Student: The surface this binder covers is a patch of helices and loops on a thioredoxin family protein from Flavobacteriales.

The target sequence is: MKKALFILALAFSMQLSAQDKNNWITDYKVALKLSKTQEMPILAFVTDNQKTEASEILNQVFFSSEAYKNIASQVVLLKVDISDSQSYNTRLGIHYLNKRSTHGLALVNQYNDKIGAPLTDFNAENIKSFILFINSKL

The 85-residue minibinder starts as: MKIEELLEKYEKYFLEKFEEAYENGGDEEEKFEIYDKVYKEVYKEYKELNGDLSEEEEEEFDYLMAEFFKKLKEIIRKKRREKEA

The two are predicted to dock like this:
Amino acid sequence: MKKALFILALAFSMQLSAQDKNNWITDYKVALKLSKTQEMPILAFVTDNQKTEASEILNQVFFSSEAYKNIASQVVLLKVDISDSQSYNTRLGIHYLNKRSTHGLALVNQYNDKIGAPLTDFNAENIKSFILFINSKL
Amino acid sequence: MKIEELLEKYEKYFLEKFEEAYENGGDEEEKFEIYDKVYKEVYKEYKELNGDLSEEEEEEFDYLMAEFFKKLKEIIRKKRREKEA
């Protein structure tokens, strides 16, 4: 019983991640090459793919917004999956966020450097500020 | 041993590896892979010297390592610009 409910919750979370995975690249080396050739920054989304209050706020306030839709066409979308704590993706997430965080957004240049401050504290005000910041760099 | 003293020990080693990567035509992928390897070595040695870290200490360690990596990349990029200018 408990494992069946857990599996259903995981499947639901994976479905939500797939819906948000519109044009998301999972290999940071591919994202860097695209960033160079298309002269676009990378929007990196660091996540452990777990459904949390933070992930729900991001989906409702950021990923569903018209502002995100406009941004998404002007950046390389990179998803950094940190669910395996032993993977290099976990250290890549720390590099982008300056800390261990289960969810975060960062703008990254073609040299794999952060542009400005990452977003790890998700509320409407911080997300709005982050959107304004991204748009100032496009 | 303080993290700063440990990072000073590894700085020369890190820079030599980054310079080798640049001279061999390496890309940004190779530089992060070098960082990842050295991160594991520093973390292991730091734990051996200081014991297990609290969650706050691990967050501080990760922050300092990320700043260290940024510092090293800036050093290498500056040296490359001066060489090519």

What kind of evidence do we have?

Tutor: The structures and the changes in binding are all computed, not measured. Each step mutates the best binder so far, which we call the parent sequence.

Student: True or false: relative to the starting sequence, Y39D with D62E is predicted to favor binding.

Tutor: False; the pair is predicted to disfavor it and is dropped. Neither this variant nor the starting binder can be placed reliably on the target, so contacts offer no explanation.

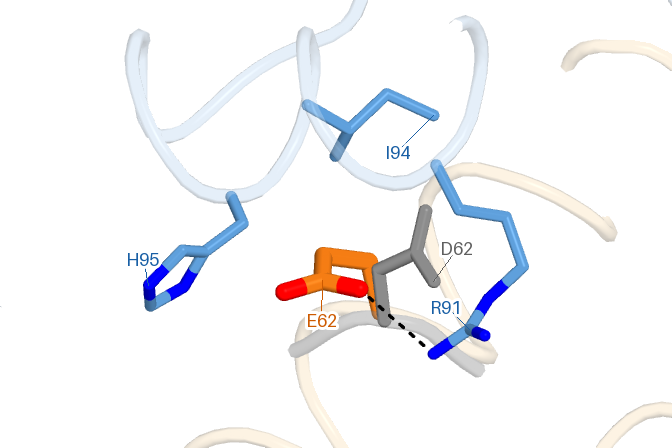
D62E near target Arg91, Ile94 and His95, with the old binder laid onto the new pose, the old side chain gray, the new one orange and target residues blue. Here and below, any dashes link polar atoms that lie close in one sampled model; the text goes by what most predictions agree on, which may be fewer bonds.

Student: Would E29H with E33D hurt the binder's modelled grip?

Tutor: No, it would improve it greatly, making this the parent sequence. The binder now has a defined position. On its second helix, His29 rests against target Tyr28 and Lys29, with a backbone hydrogen bond to Tyr28, while Asp33 touches and hydrogen-bonds to target Tyr88. A ring and a shorter acid may fit these tyrosines better, though their contributions cannot be separated.

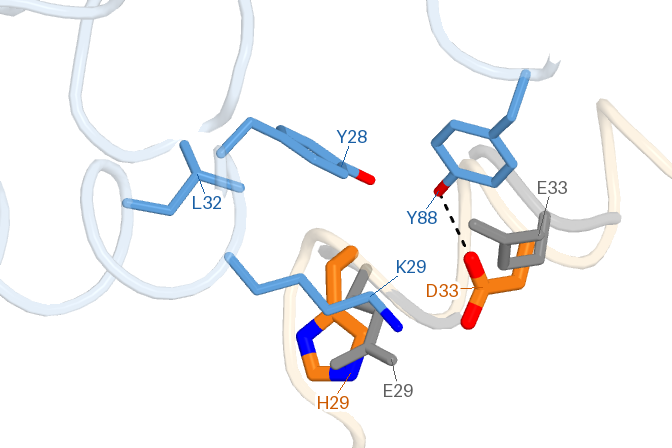
E29H and E33D with target Tyr28, Lys29, Leu32 and Tyr88.

Student: How do F61L, A66L and K70Y rate together: better, worse or equivalent?

Tutor: Far better in predicted binding, and all three third-helix mutations carry forward. Binder Leu66 reaches target Ile94 and His95, where alanine made no lasting contact. Binder Tyr70 replaces a lysine lying near the like charge of target Lys114, hydrogen-bonds to that residue, and both packs against and hydrogen-bonds to target His95. Added nonpolar contact and relieved repulsion plausibly help. Binder position 61 has no steady contact either way.

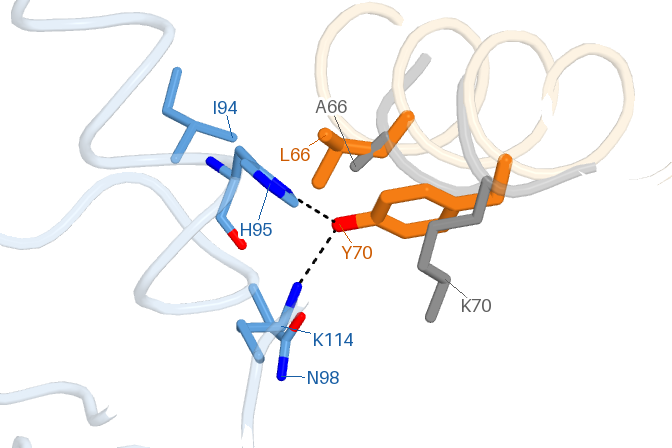
K70Y and A66L with target Ile94, His95 and Lys114.

Student: Does D36Y with R77E retain, exceed or fall short of the parent sequence's binding?

Tutor: It is predicted to retain it, so the parent sequence stays. Binder Asp36 and Arg77 give up salt bridges to target Arg91 and Asp113, respectively. The new Tyr36 lies against target Ser87, Tyr88 and Arg91, and binder Tyr39 and Tyr43 find new hydrogen bonds, which may compensate.

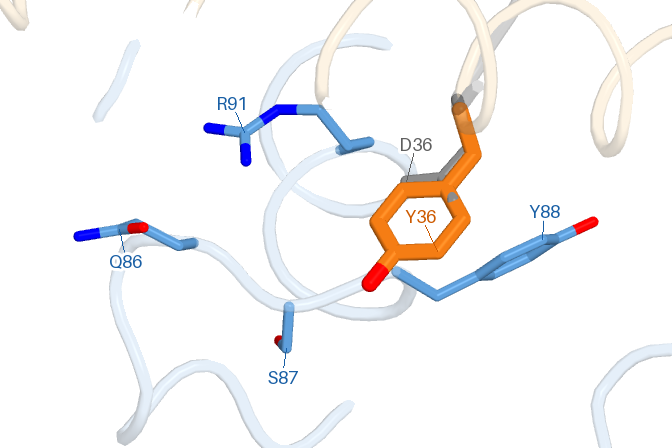
D36Y with target Ser87, Tyr88 and Arg91.

Student: Does the F32A, D33A variant have less affinity than the parent sequence?

Tutor: Yes, far less by prediction, and it is discarded. Binder Phe32 nestles among target Tyr88, Arg91, Leu92 and His95, while binder Asp33 hydrogen-bonds to that tyrosine. With two alanines, no dependable binding position emerges, suggesting that one or both side chains anchor the interface.

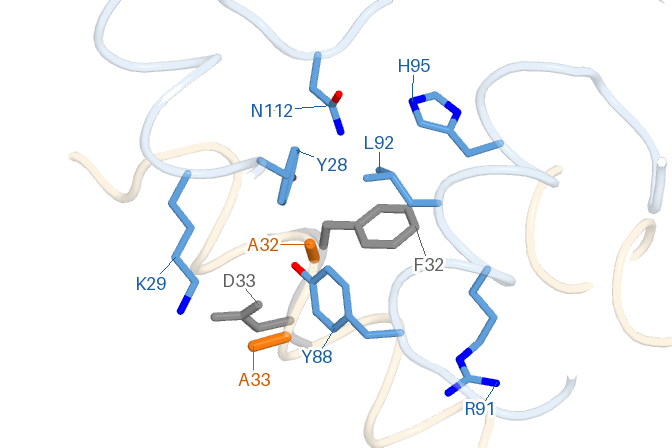
F32A and D33A laid onto the earlier design's pose, near target Tyr88, Arg91, Leu92 and His95.

Student: Is the effect of Y39F, E58P and D62N on affinity positive, negative or null?

Tutor: Negative in the model, so they are not kept. All three original side chains engage target Arg100, the tyrosine by a hydrogen bond and the acids by salt bridges. Those links vanish, and new contacts from binder Glu55 and Glu57 apparently cannot replace them. Proline may also strain the third helix.

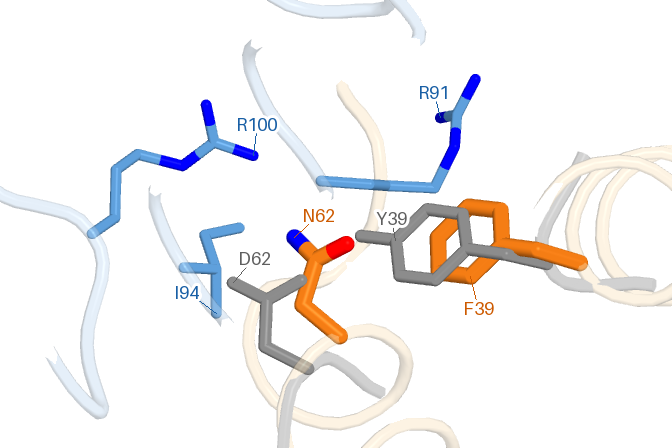
D62N and Y39F with target Arg91, Ile94 and Arg100.

Student: True or false: E4K, D36N and K40E together would favor binding.

Tutor: False; predicted binding is about the same, and the parent sequence stands. The salt bridge to target Arg91 moves from binder position 36 to 40, where glutamate replaces a repelling lysine, and binder Asn36 hydrogen-bonds to that arginine. Gain and loss may cancel. Binder position 4 stays out of contact.

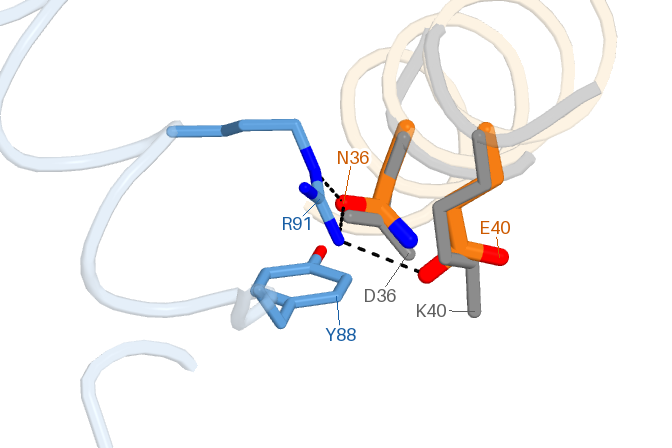
D36N and K40E with target Tyr88 and Arg91.

Student: Would H29L with Y43I loosen the binder's hold?

Tutor: Yes, it is expected to weaken binding and is set aside. Binder Leu29 still meets target Tyr28 and Lys29 and adds target Leu32, but binder Ile43 only grazes target Gln86, which the tyrosine leaned on. Losing either ring could be responsible.

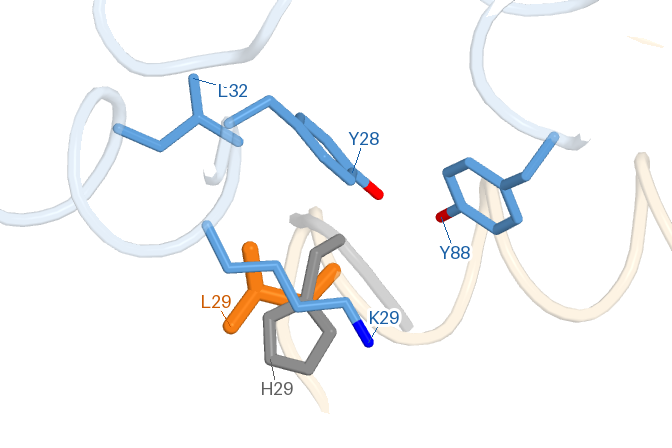
H29L with target Tyr28, Lys29 and Leu32.

Student: Do F32Q, K40E and Y43Q make a better, worse or equivalent binder?

Tutor: A far worse one by prediction, so none is kept. The variant has no reliable placement. Glutamate at binder position 40 is tolerated in the earlier combination, so suspicion falls on the lost rings, especially binder Phe32, whose largely nonpolar surroundings probably suit glutamine poorly.

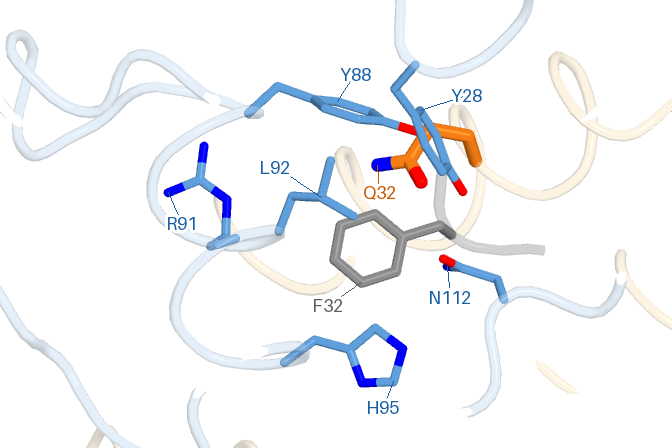
F32Q laid onto the earlier design's pose, near target Tyr88, Arg91, Leu92 and His95.

Student: With H29E, D33E and L66A, does binding match, exceed or fall short of the parent sequence's?

Tutor: It falls far short in the model, and these reversions are dropped. Binder Glu29 and Glu33 still touch the target, but Glu33 trades the hydrogen bond to target Tyr88 for a salt bridge to target Lys29. Binder Ala66 no longer reaches target Ile94 and His95, and binder Tyr70 loses its bond to that histidine's backbone. An extra charge pair seems a poor exchange for this fit.

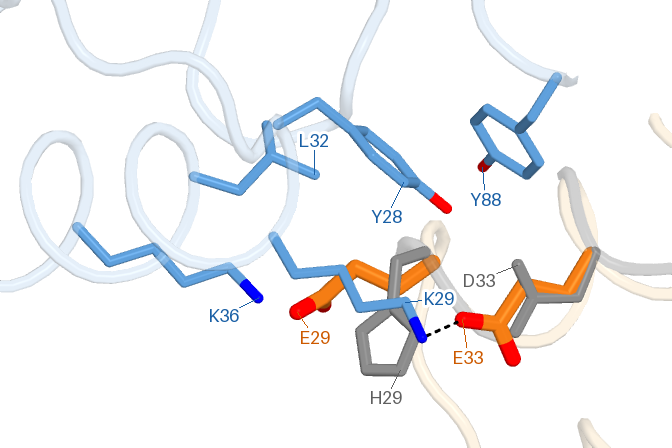
H29E and D33E with target Tyr28, Lys29, Leu32 and Tyr88.

Student: Does S54T with E58L leave less affinity?

Tutor: No, computed affinity is about the same, and the parent sequence remains. Binder position 54, in a loop, has no steady contact. Binder Leu58 merely brushes target Arg100, so the glutamate's salt bridge there looks dispensable.

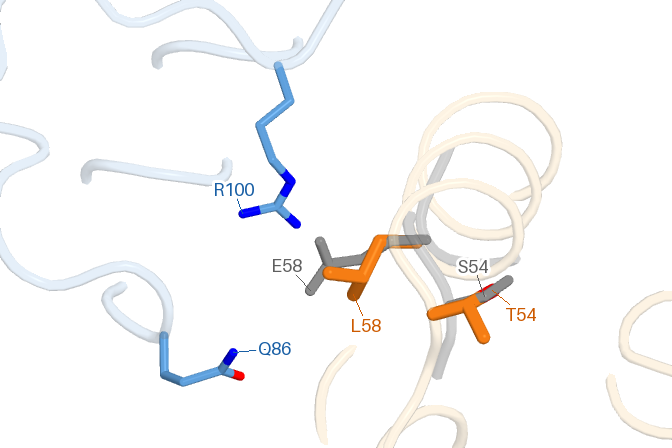
E58L and S54T with target Gln86 and Arg100.

Student: Is H29V with D62Y positive, negative or neutral for affinity?

Tutor: Strongly negative, as predicted, so it is not adopted. Binder Val29 keeps the histidine's packing partners. Binder Tyr62 spreads across target Thr90, Arg91, Ile94 and Arg100, but the aspartate's salt bridge to Arg100 goes, as does the hydrogen bond from binder Tyr39. Bulk may be displacing more useful polar contacts.

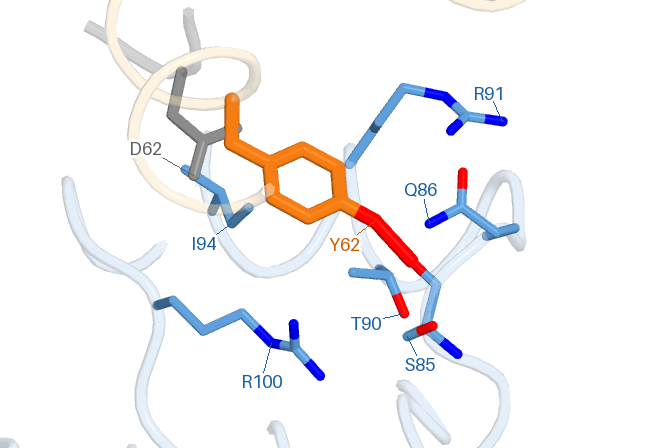
D62Y with target Ser85, Thr90, Arg91, Ile94 and Arg100.

Student: True or false: F32Y with D36W would favor binding.

Tutor: False; the pair is expected to disfavor it sharply and is discarded. No trustworthy arrangement emerges. An added hydroxyl may disturb the packing of binder Phe32, and tryptophan cannot reproduce the salt bridge from binder Asp36 to target Arg91.

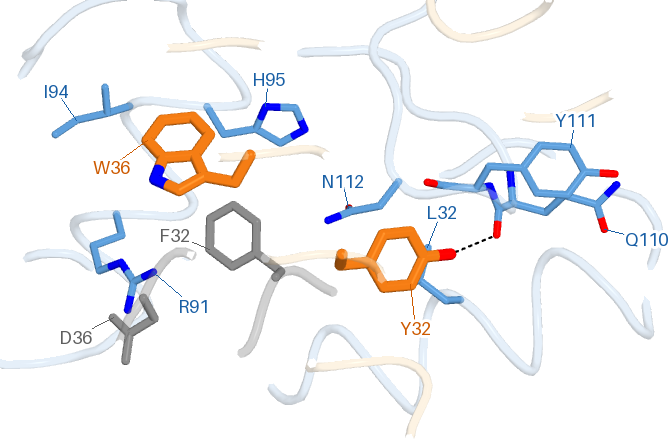
F32Y and D36W with target Arg91, Ile94, His95 and Tyr111.

Student: Would H29K, D33K and L66Y hurt the grip?

Tutor: Yes, modelled binding weakens greatly, and the parent sequence stays. The variant's position is uncertain, so any reason is tentative. Two lysines would bring positive charge toward target Lys29, and tyrosine may be too large for the leucine's place beside target Ile94 and His95.

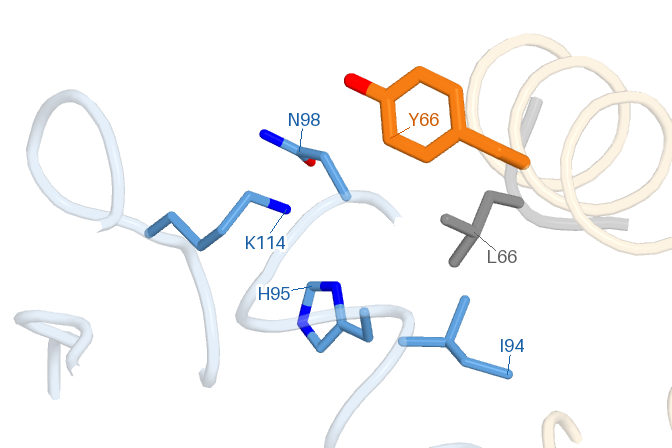
L66Y laid onto the earlier design's pose, near target Ile94, His95 and Lys114.

Student: How does F32Y with R77A compare: better, worse or equivalent?

Tutor: Far worse in predicted binding, so neither is kept. Binder Tyr32 hydrogen-bonds to target His95, Asp113 and the Asn112 backbone, but abandons target Tyr88, Arg91 and Leu92. Binder Ala77 loses the bridge to target Asp113. That loss is tolerated in the step with R77E, which points toward the hydroxyl drawing the ring out of place.

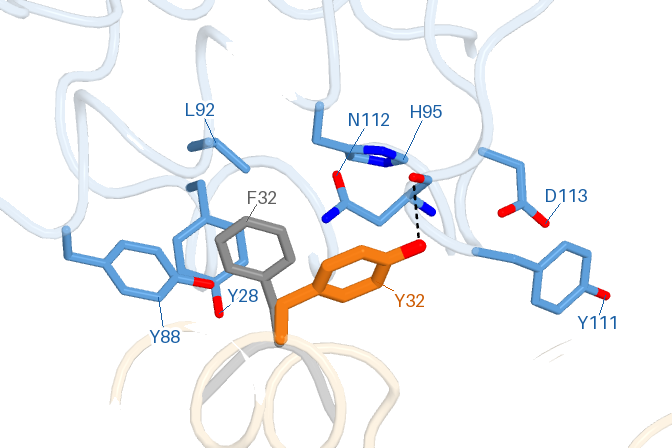
F32Y with target Tyr88, Leu92, His95, Asn112 and Asp113.

Student: Does F32Y with Y39F retain, exceed or fall short of the parent sequence's binding?

Tutor: It is predicted to fall far short and is dropped. The binder finds no convincing placement. Its Phe39 lacks the hydroxyl that bonded to target Arg100, while its Tyr32 again adds one to a well-packed ring, and either could contribute.

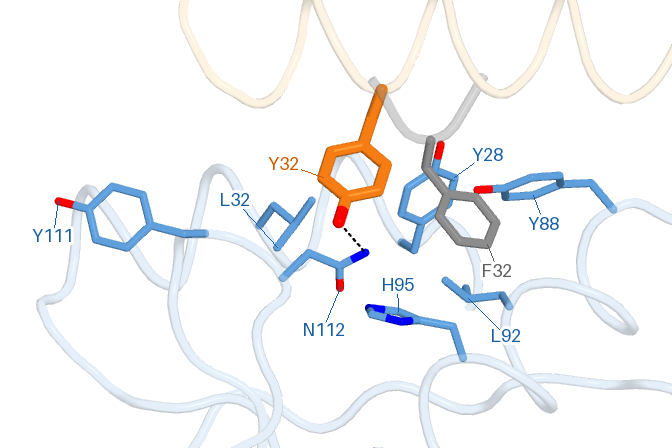
F32Y with target Tyr28, Tyr88, Leu92 and His95.

Student: Does the F18M, K40M variant hold less affinity than the parent sequence?

Tutor: No, it is predicted to hold more, and it becomes the parent sequence. Binder Met40 lies against target Arg91 as the lysine did, without the like charge, which plausibly helps. Binder position 18, in the first helix, makes no steady contact, though an indirect effect is possible.

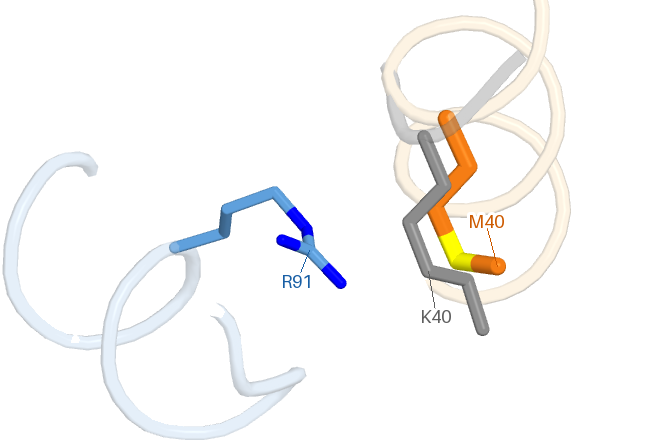
K40M with target Arg91.

Student: Is the effect of D33P, Y39F and D62L positive, negative or null?

Tutor: Strongly negative for computed affinity, so the parent sequence stands. The complex is no longer well defined. The new side chains cannot supply the hydrogen bond from binder Asp33 to target Tyr88, or the links from binder Tyr39 and Asp62 to target Arg100. Proline may also distort the second helix.

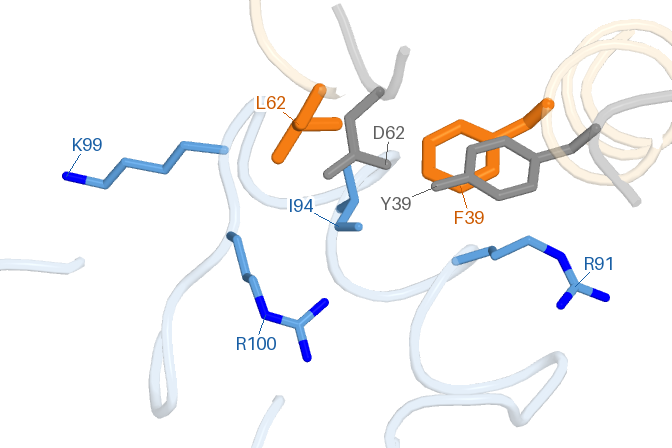
D62L and Y39F with target Arg91, Ile94 and Arg100.

Student: Which design comes out best overall?

Tutor: The one carrying F18M, E29H, E33D, K40M, F61L, A66L and K70Y. It has a confidently modelled interface and is predicted to bind far better than the start.

Its sequence is: MKIEELLEKYEKYFLEKMEEAYENGGDEHEKFDIYDKVYMEVYKEYKELNGDLSEEEEEELDYLMLEFFYKLKEIIRKKRREKEA

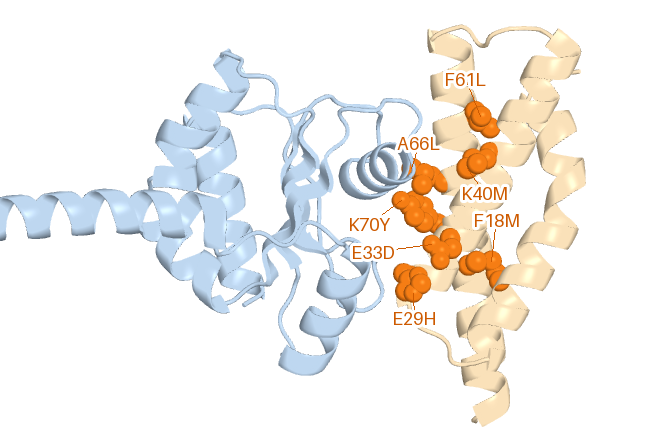
The whole final complex, with the target pale blue, the binder pale orange and side chains that differ from the start as orange spheres.

Student: What does this target want from a binder?

Tutor: The mutations come in groups, so individual roles are inferred. On the binder's second helix, the predictions favor Phe32 seated among target Tyr88, Arg91, Leu92 and His95, flanked by binder His29 against target Tyr28 and binder Asp33 bonding to target Tyr88. On the third helix, they favor nonpolar Leu66 and hydrogen-bonding Tyr70 around target His95.

The target's arginines appear to want compatible neighbors: binder Tyr39 and Asp62 as polar partners for Arg100, and binder Asp36 and uncharged Met40 beside Arg91. Binder positions 36, 58 and 77 look more forgiving, since each loses a salt bridge in some variant with little predicted change.

The predictions argue against replacing binder Phe32, even with tyrosine, stripping target Arg100 of its polar partners, placing lysines opposite the target's positive charges, and putting proline in the contacting helices.